The target is a type II toxin-antitoxin system PemK/MazF family toxin from bacteria.

Target sequence: MTSNRPFPPASFPQIGEVYWVNLPNQPNDPHQPRTAIVISPNGRNKSCNDIIVVPTTSSAKFRAHPLVHVLLPAGEGGLKRNSIVRCDQVTTIDKSLLGSGALGSPIGAKYQEQIIRGVRRAIADPTA

Starting nanobody, numbered sequentially along the chain: QVQLVESGGGLVQAGGSLRLSCAASGNIYNILDVGWYRQTPGSQRELVATIDNILGRRAGNTNYVDSVKGRFTISGDNAKNTVYLQMSSLKPEDTAVYYCNLTDINRPNKRVYLYWGQGTQVTVSS

Backbone model:
Amino acid sequence: MTSNRPFPPASFPQIGEVYWVNLPNQPNDPHQPRTAIVISPNGRNKSCNDIIVVPTTSSAKFRAHPLVHVLLPAGEGGLKRNSIVRCDQVTTIDKSLLGSGALGSPIGAKYQEQIIRGVRRAIADPTA
Amino acid sequence: QVQLVESGGGLVQAGGSLRLSCAASGNIYNILDVGWYRQTPGSQRELVATIDNILGRRAGNTNYVDSVKGRFTISGDNAKNTVYLQMSSLKPEDTAVYYCNLTDINRPNKRVYLYWGQGTQVTVSS
């Protein structure tokens, strides 16, 4: 480890990391900014100005749909609350819309797989 | 610019207690939440405890990882911009560097700022 900081940021957002973001396609959303999970591959995350994310919600009033939402426990990815990943809200955003750093380490591989499957279902992939 | 300073760590025997403090200074807009995390060498940082809604007179909502429930208590003192982690019944597996994290939001521009402290070592001997 070459840094004395407890959680040194990478030079670009990493797949599976959770960030606070302002979602540009919902400018009147009263719950913005939201946390979101980077799901684009690291090649894109490094080389392009934009990345692909899926937002989360911790709202007690949100009703999860099991095919397109994934439950994350508090602590996963640095999230401070139990959260629901809204895979049907997949969004491309400019990296400049990200908050100042990732909340924590990338979410576990099992959750990344569930989220990818949820996105595939949300875009009508019949094999998902 | 916001700075977080943790204190209160040290060496303690198993079964003992410590109180960690996280003091925030600088231009804070609106605190969304504060959390305590811990990390051992070679491992990823893990969440320990969080508190939100620490503004005003109301008690904030808290959350704890299962391994510390009933033993650790997170609390805040808004007058001092300080968050505490009271640790009781300490076990050797609680040995780690403990970091506090503060989430601040500038509501007019919706920009979120994450701040981390430098950490305080907690060592629990058997």
């Amino acid at each position: 480890m070459t840094s004395n900081r407890p959680f040194p940021p990478a030079s670009f957002p990493q797949i599976g990391e959770v960030y606070w973001v302002n979602l540009p396609n919902q400018p009147n959303d009263p719950h913005q900014p939201r946390t979101a999970i980077v799901i684009s591959p690291n090649g894109r995350n490094k080389s392009c100005n934009d990345i692909i994310v899926v937002p989360t919600t911790s709202s007690a009033k949100f009703r999860a749909h099991p095919l397109v939402h994934v439950l994350l426990p508090a602590g996963e990815g640095g999230l401070k609350r139990n959260s629901i990943v809204r895979c049907d809200q997949v969004t491309t955003i400019d990296k400049s819309l990200l908050g100042s750093g990732a909340l924590g380490s990338p979410i576990g591989a099992k959750y990344q797989e569930q989220i990818i499957r949820g996105v595939r279902r949300a875009i009508a992939d019949p094999t998902a | 610019q916001v700075q977080l300073v943790e204190s209160g760590g040290g060496l303690v025997q198993a079964g003992g207690s410590l109180r960690l403090s996280c003091a925030a200074s600088g231009n804070i807009y609106n605190i969304l939440d504060v959390g305590w995390y811990r990390q051992t060498p070679g491992s990823q940082r893990e969440l320990v405890a969080t508190i939100d809604n620490i503004l005003g007179r109301r008690a904030g909502n808290t959350n704890y990882v299962d391994s510390v429930k009933g033993r650790f208590t997170i609390s805040g003192d808004n007058a001092k911009n300080t968050v505490y982690l009271q640790m009781s019944s300490l076990k050797p597996e609680d040995t780690a560097v403990y970091y506090c994290n503060l989430t601040d939001i500038n509501r007019p521009n919706k920009r979120v700022y994450l701040y981390w402290g430098q950490g305080t070592q907690v060592t629990v001997s058997s």

All structures and binding effects here are computed, not measured, with each mutant judged by a model's score for the interface.

## Mutant 1: G35V/L114F

Pairing G35V in CDR1 with L114F in CDR3 greatly reduces predicted binding. In the parent sequence, G35 just grazes target K80, while L114 rests against target G101 and L103 and hydrogen-bonds through its backbone to target S100. The mutant has no reliable docked structure. Both new side chains are larger, so crowding is plausible, but either could be responsible.

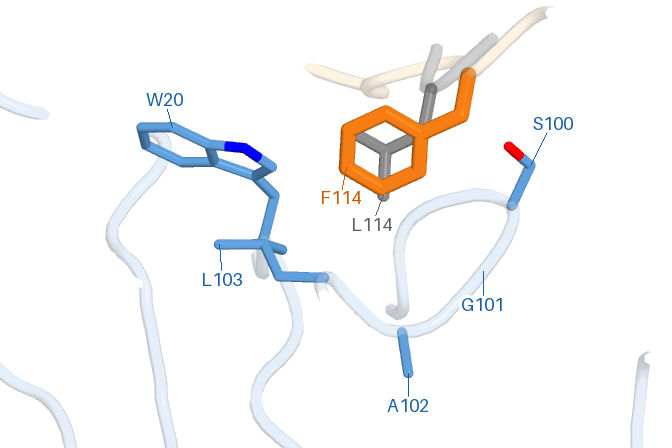
L114F beside target W20, S100, G101 and L103, with the old side chain in gray, the new one in orange and target residues in blue. Only one of the repeated predictions is pictured each time, with dashes for its possible hydrogen bonds; the text follows the consensus of the predictions, so the two can differ.

## Mutant 2: D33N/N101S

D33N/N101S is far inferior by the score. Both original residues engage target K80: D33 in CDR1 packs against it and forms a salt bridge, and N101 in CDR3 hydrogen-bonds to it. Asparagine removes the negative charge at 33, and serine shortens the reach at 101. The model cannot place this mutant with confidence, possibly because its hold on the lysine is loosened.

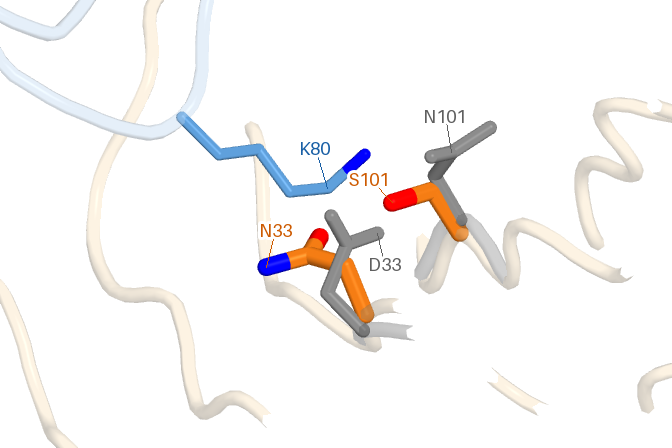
D33N/N101S overlaid on the parent's pose, with target K80.

## Mutant 3: V34Q

With V34Q in CDR1, predicted binding is sharply reduced. V34 has only marginal contact with target K80, and the mutant yields no dependable pose, so the contacts do not explain the drop. This position usually points into a nanobody's core, where a polar glutamine might disturb the support for CDR1.

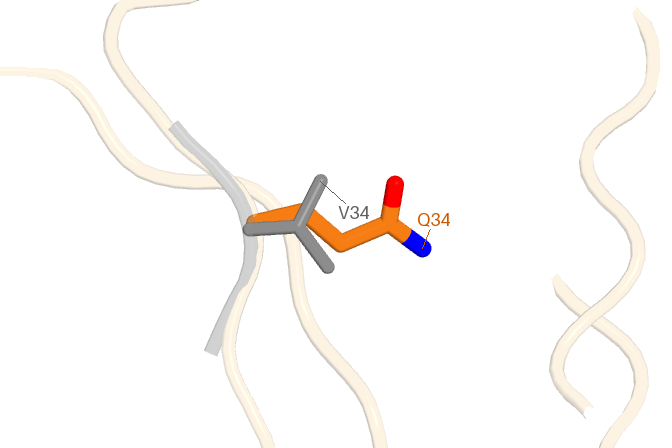
V34Q overlaid on the parent's pose, with no target residue near enough to draw.

## Mutant 4: I105Y

The CDR3 substitution I105Y improves predicted binding. Isoleucine lies against target P33. Tyrosine keeps that contact and adds a hydrogen bond to target N22, while elsewhere binder W116 gains packing against target P6. The likely advantage is that tyrosine offers both a ring, which suits a proline, and a polar group that isoleucine lacks. This mutant becomes the parent sequence.

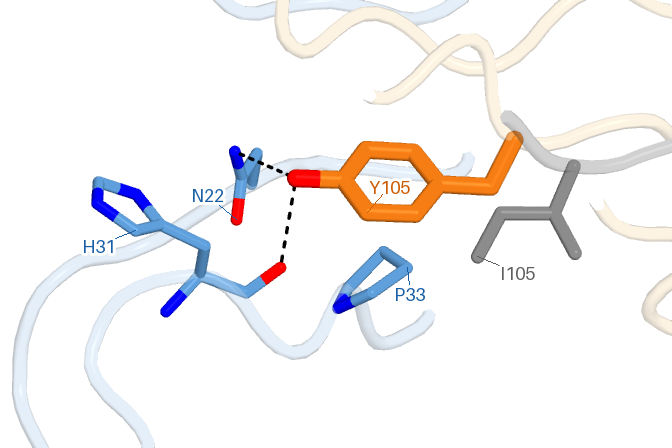
I105Y with target N22, H31 and P33.

## Mutant 5: D33V/R111L

D33V/R111L scores far below the new parent sequence. Valine cannot replace the salt bridge from D33 to target K80, and a leucine side chain cannot hydrogen-bond as R111, in CDR3, does to the backbone of target L98. No trustworthy complex is predicted. As in mutant 2, the charge at 33 is gone, but a second substitution again prevents a firm attribution.

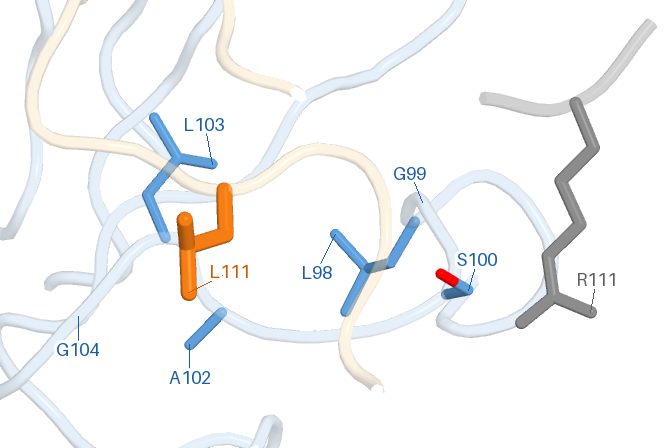
R111L superimposed on the parent's pose, near target L98, G99 and S100.

## Mutant 6: D33W

On its own, D33W greatly reduces predicted binding. A small acid paired with target K80 gives way to a bulky, neutral ring system, and the model no longer settles on a pose. This isolates position 33 as sensitive. Size may contribute, but the feature shared by the asparagine, valine and tryptophan mutants is the missing negative charge.

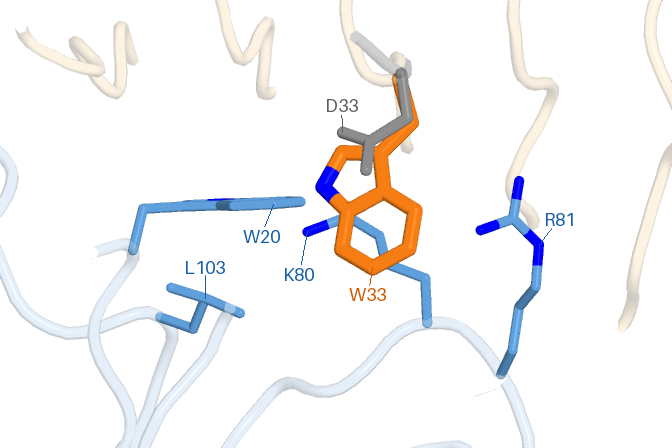
D33W with target W20, K80, R81 and L103.

## Mutant 7: N30E

N30E leaves predicted binding essentially unchanged. Neither asparagine nor glutamate makes a consistent target contact from this CDR1 position, so the added charge appears to have no partner. The substitution is not carried forward.

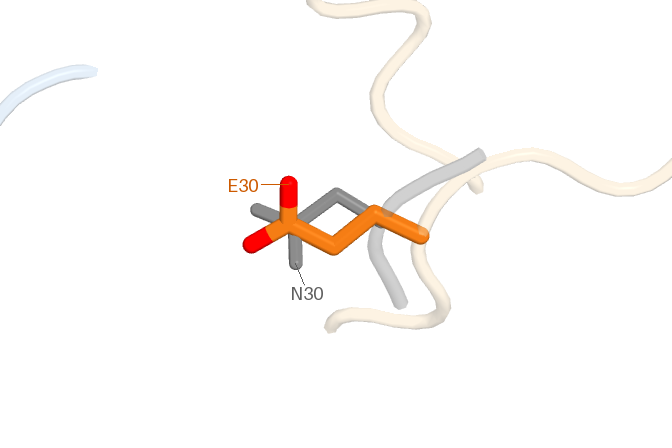
N30E, with no target residue close enough to show.

## Mutant 8: L32I/R111I

L32I/R111I is superior by the score. In CDR1, isoleucine at 32 packs against target W20 as leucine did. At 111, arginine's hydrogen bond to the backbone of target L98 is exchanged for isoleucine packing against target L97, and neighboring binder K110 now rests on target N22.

A nonpolar side chain may suit the target's leucine better than a long, charged one, although the gain cannot be divided between the two substitutions. Both join I105Y in the parent sequence.

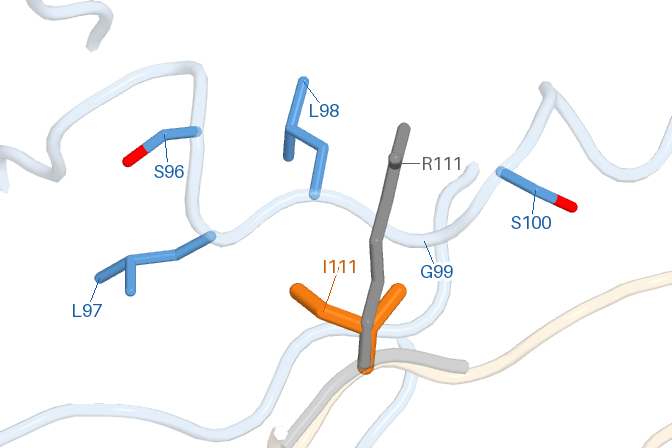
R111I alongside target residues S96 through S100.

## Mutant 9: Y113N

Predicted binding is reduced by Y113N in CDR3. The tyrosine lies against target S100, which the smaller asparagine hardly reaches. Two nearby packing contacts also disappear: binder K110 with target N22, and binder I111 with target L97. That suggests the ring helps position this stretch of the loop as well as making its own contact.

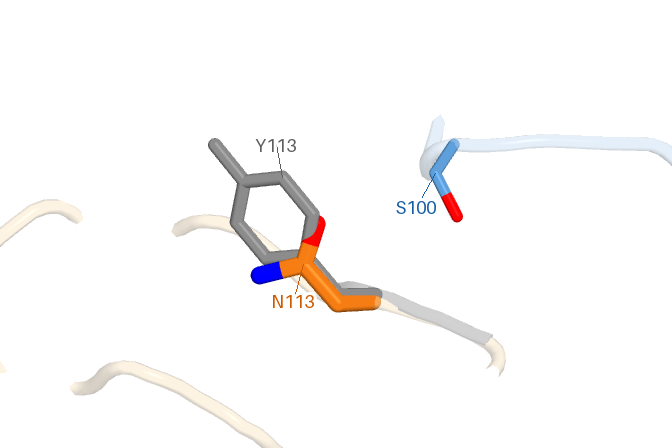
Y113N next to target S100.

## Mutant 10: D33W

D33W, now applied to the parent sequence carrying L32I/R111I, is again far inferior by the score. Tryptophan cannot supply aspartate's salt bridge to target K80, and once more no convincing pose emerges. The packing acquired around binder positions 110 and 111 evidently does not compensate.

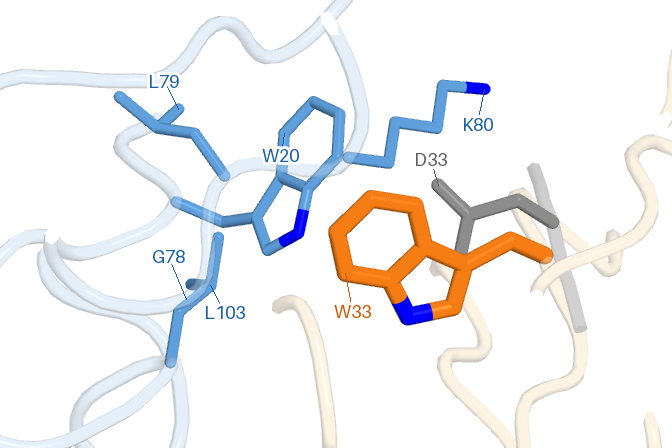
D33W among target W20, G78, L79, K80 and L103.

## Mutant 11: Y105M/Y113G

Y105M/Y113G brings a large reduction in predicted binding. In the parent sequence, Y105 hydrogen-bonds to target N22 and covers target P33, while Y113 meets target S100. Methionine lacks the ring and hydroxyl, and glycine removes the side chain altogether, which may loosen CDR3. The mutant's placement is too uncertain to show which contacts survive, and neither substitution can be singled out.

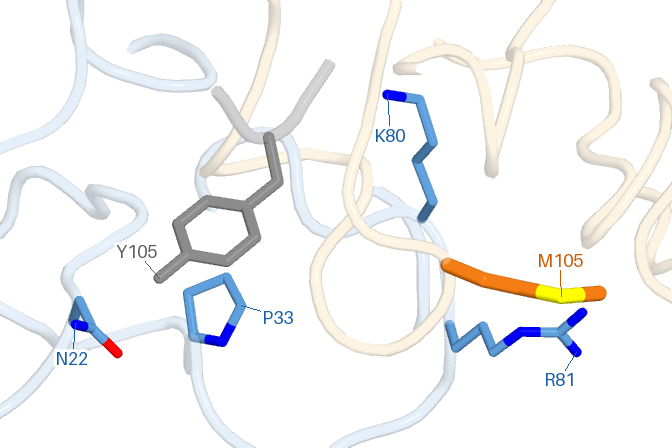
Y105M laid over the parent's pose, with target N22, P33, K80 and R81.

## Mutant 12: D52E/Y113G

The score ranks D52E/Y113G far below the parent sequence. In CDR2, glutamate preserves the salt bridge from position 52 to target R81 and also packs against that arginine. Binder N101 gains packing with target K80 too.

The visible losses are in CDR3. G113 only brushes target S100, and binder K110 and I111 lose their packing with target N22 and L97, respectively. Y113N causes the same losses, making the missing tyrosine the likelier cause, though a cost from D52E cannot be excluded.

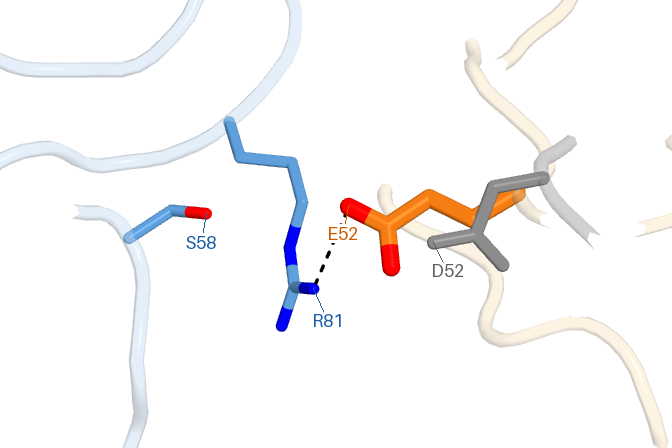
D52E with target S58 and R81.

## Mutant 13: K110G/I111L

With K110G/I111L in CDR3, predicted binding is improved. Glycine gives up most of lysine's contact with target N22, while leucine keeps the packing against target L97 and extends it to target G99. Binder Y113 also reaches G99, and framework residues Q44 and Y99 pick up target S105 and F7, respectively. In exchange, binder V112 loses its backbone hydrogen bond with target S100, and binder L114 its packing against target G101.

Glycine's flexibility may let the loop resettle around a better-fitting leucine, but neither substitution is tested alone. Both enter the parent sequence.

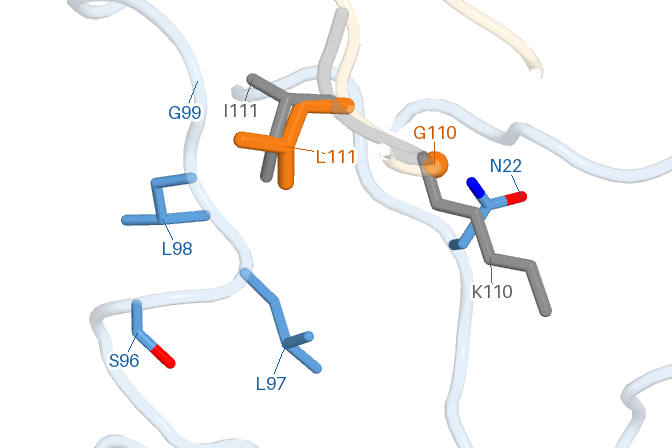
K110G/I111L with target N22 and S96 through G99.

## Mutant 14: G35P

G35P strongly reduces predicted binding. Proline packs against target K80, which glycine only skims, but binder D33 loses its own packing on that lysine. Binder Y37 also loses its hydrogen bond to the backbone of target G78, and binder Q44 its contact with target S105. New packing between binder R45 and target P6, and the restored backbone bond from binder V112 to target S100, do not make up the difference.

Together with the G35V-containing mutant, this suggests there is little room at 35. Proline may also distort the backbone.

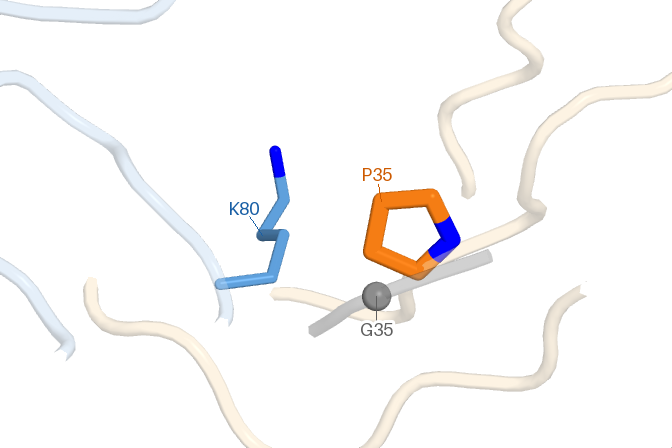
G35P beside target K80.

## Mutant 15: Y105V/L111I

Y105V/L111I is inferior by the score. Valine still sits against target P33 but loses tyrosine's hydrogen bond and packing with target N22. Isoleucine makes only glancing contacts where leucine packed against target L97 and G99.

The neighboring binder residues adjust: V112 regains its backbone bond to target S100, Y113 shifts from target G99 to S100, and L114 shifts its packing from target S100 to G101. Either substitution could contribute to the decline. Isoleucine does pack against target L97 in mutant 8, so its fit probably depends on the surrounding loop.

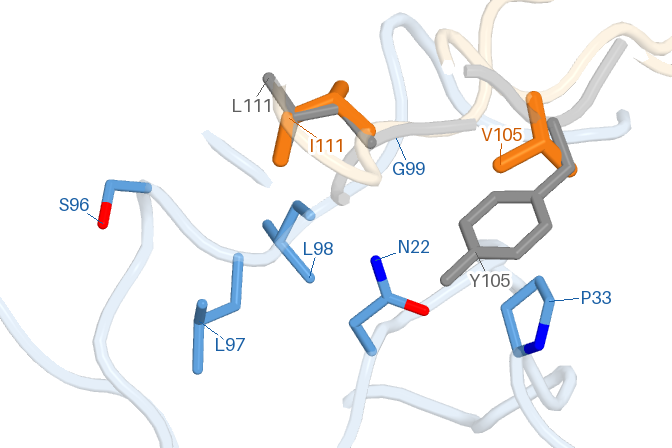
Y105V/L111I with target N22, P33 and S96 through G99.

## Mutant 16: I32V

Predicted binding is greatly reduced by I32V. Isoleucine spans target W20 and P33, whereas valine, only one carbon smaller, holds no consistent target contact. The losses extend to target K80, which no longer has its salt bridge with binder D33, its packing with binder Y37 or its backbone hydrogen bond with binder N63. Binder Y105 gains contact with target W20 and binder V112 recovers its backbone bond to target S100, without rescuing the score. The longer side chain at 32 may help keep its neighbor D33 aligned with the lysine.

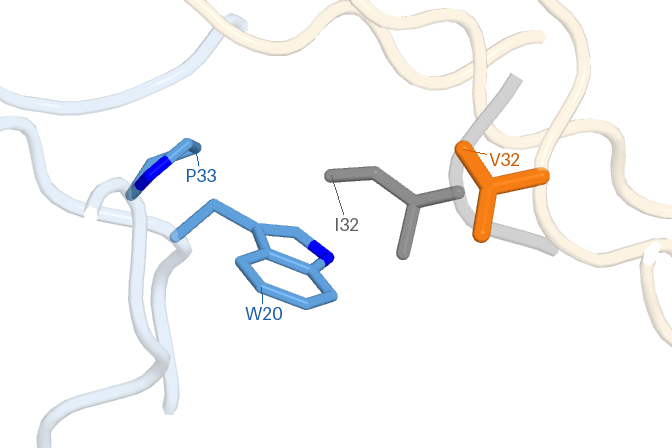
I32V with target W20 and P33.

## The resulting design

The best design is mutant 13, which carries L32I/I105Y/K110G/R111L relative to the starting nanobody. Its predicted binding is greatly improved over the start, and its interface is modelled with confidence.

Final sequence: QVQLVESGGGLVQAGGSLRLSCAASGNIYNIIDVGWYRQTPGSQRELVATIDNILGRRAGNTNYVDSVKGRFTISGDNAKNTVYLQMSSLKPEDTAVYYCNLTDYNRPNGLVYLYWGQGTQVTVSS

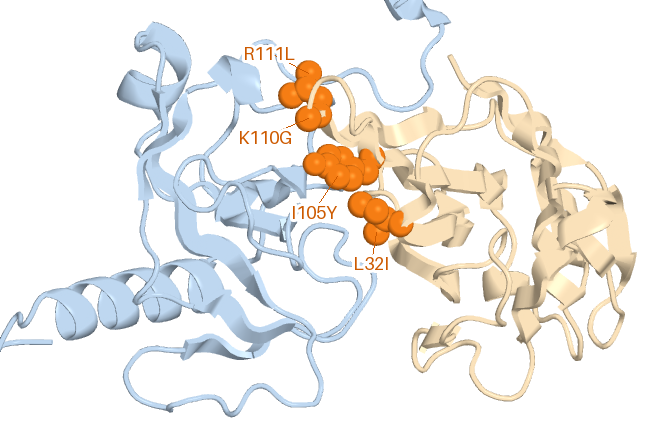
The whole final complex, with the target in pale blue, the binder in pale orange and side chains that differ from the start as orange spheres.

## What this target wants from a binder

The predictions favor a binder that surrounds target K80. Binder D33 supplies the opposite charge, N101 and T103 provide hydrogen bonds, N63 bonds to the lysine's backbone, and Y37, L47 and T50 pack around it. Next door, an acid at binder position 52 pairs with target R81.

Target W20 and P33 favor nonpolar partners with enough reach, including isoleucine or leucine at binder position 32 and valine at 112. Tyrosine at 105 serves both target P33 and the polar N22. Along target L97 to L103, the favored CDR3 has leucine at 111 beside glycine at 110, tyrosine at 113 and leucine at 114. Framework residues R45, Y99 and W116 cover the patch at target P6 and F7, though alternatives there are untested.

The predictions argue against removing the charge at binder position 33, shortening 32 to valine, putting glutamine at 34, enlarging G35 or giving up the tyrosines at 105 and 113. An extra local contact appears to be worth little when it disturbs the arrangement around target K80.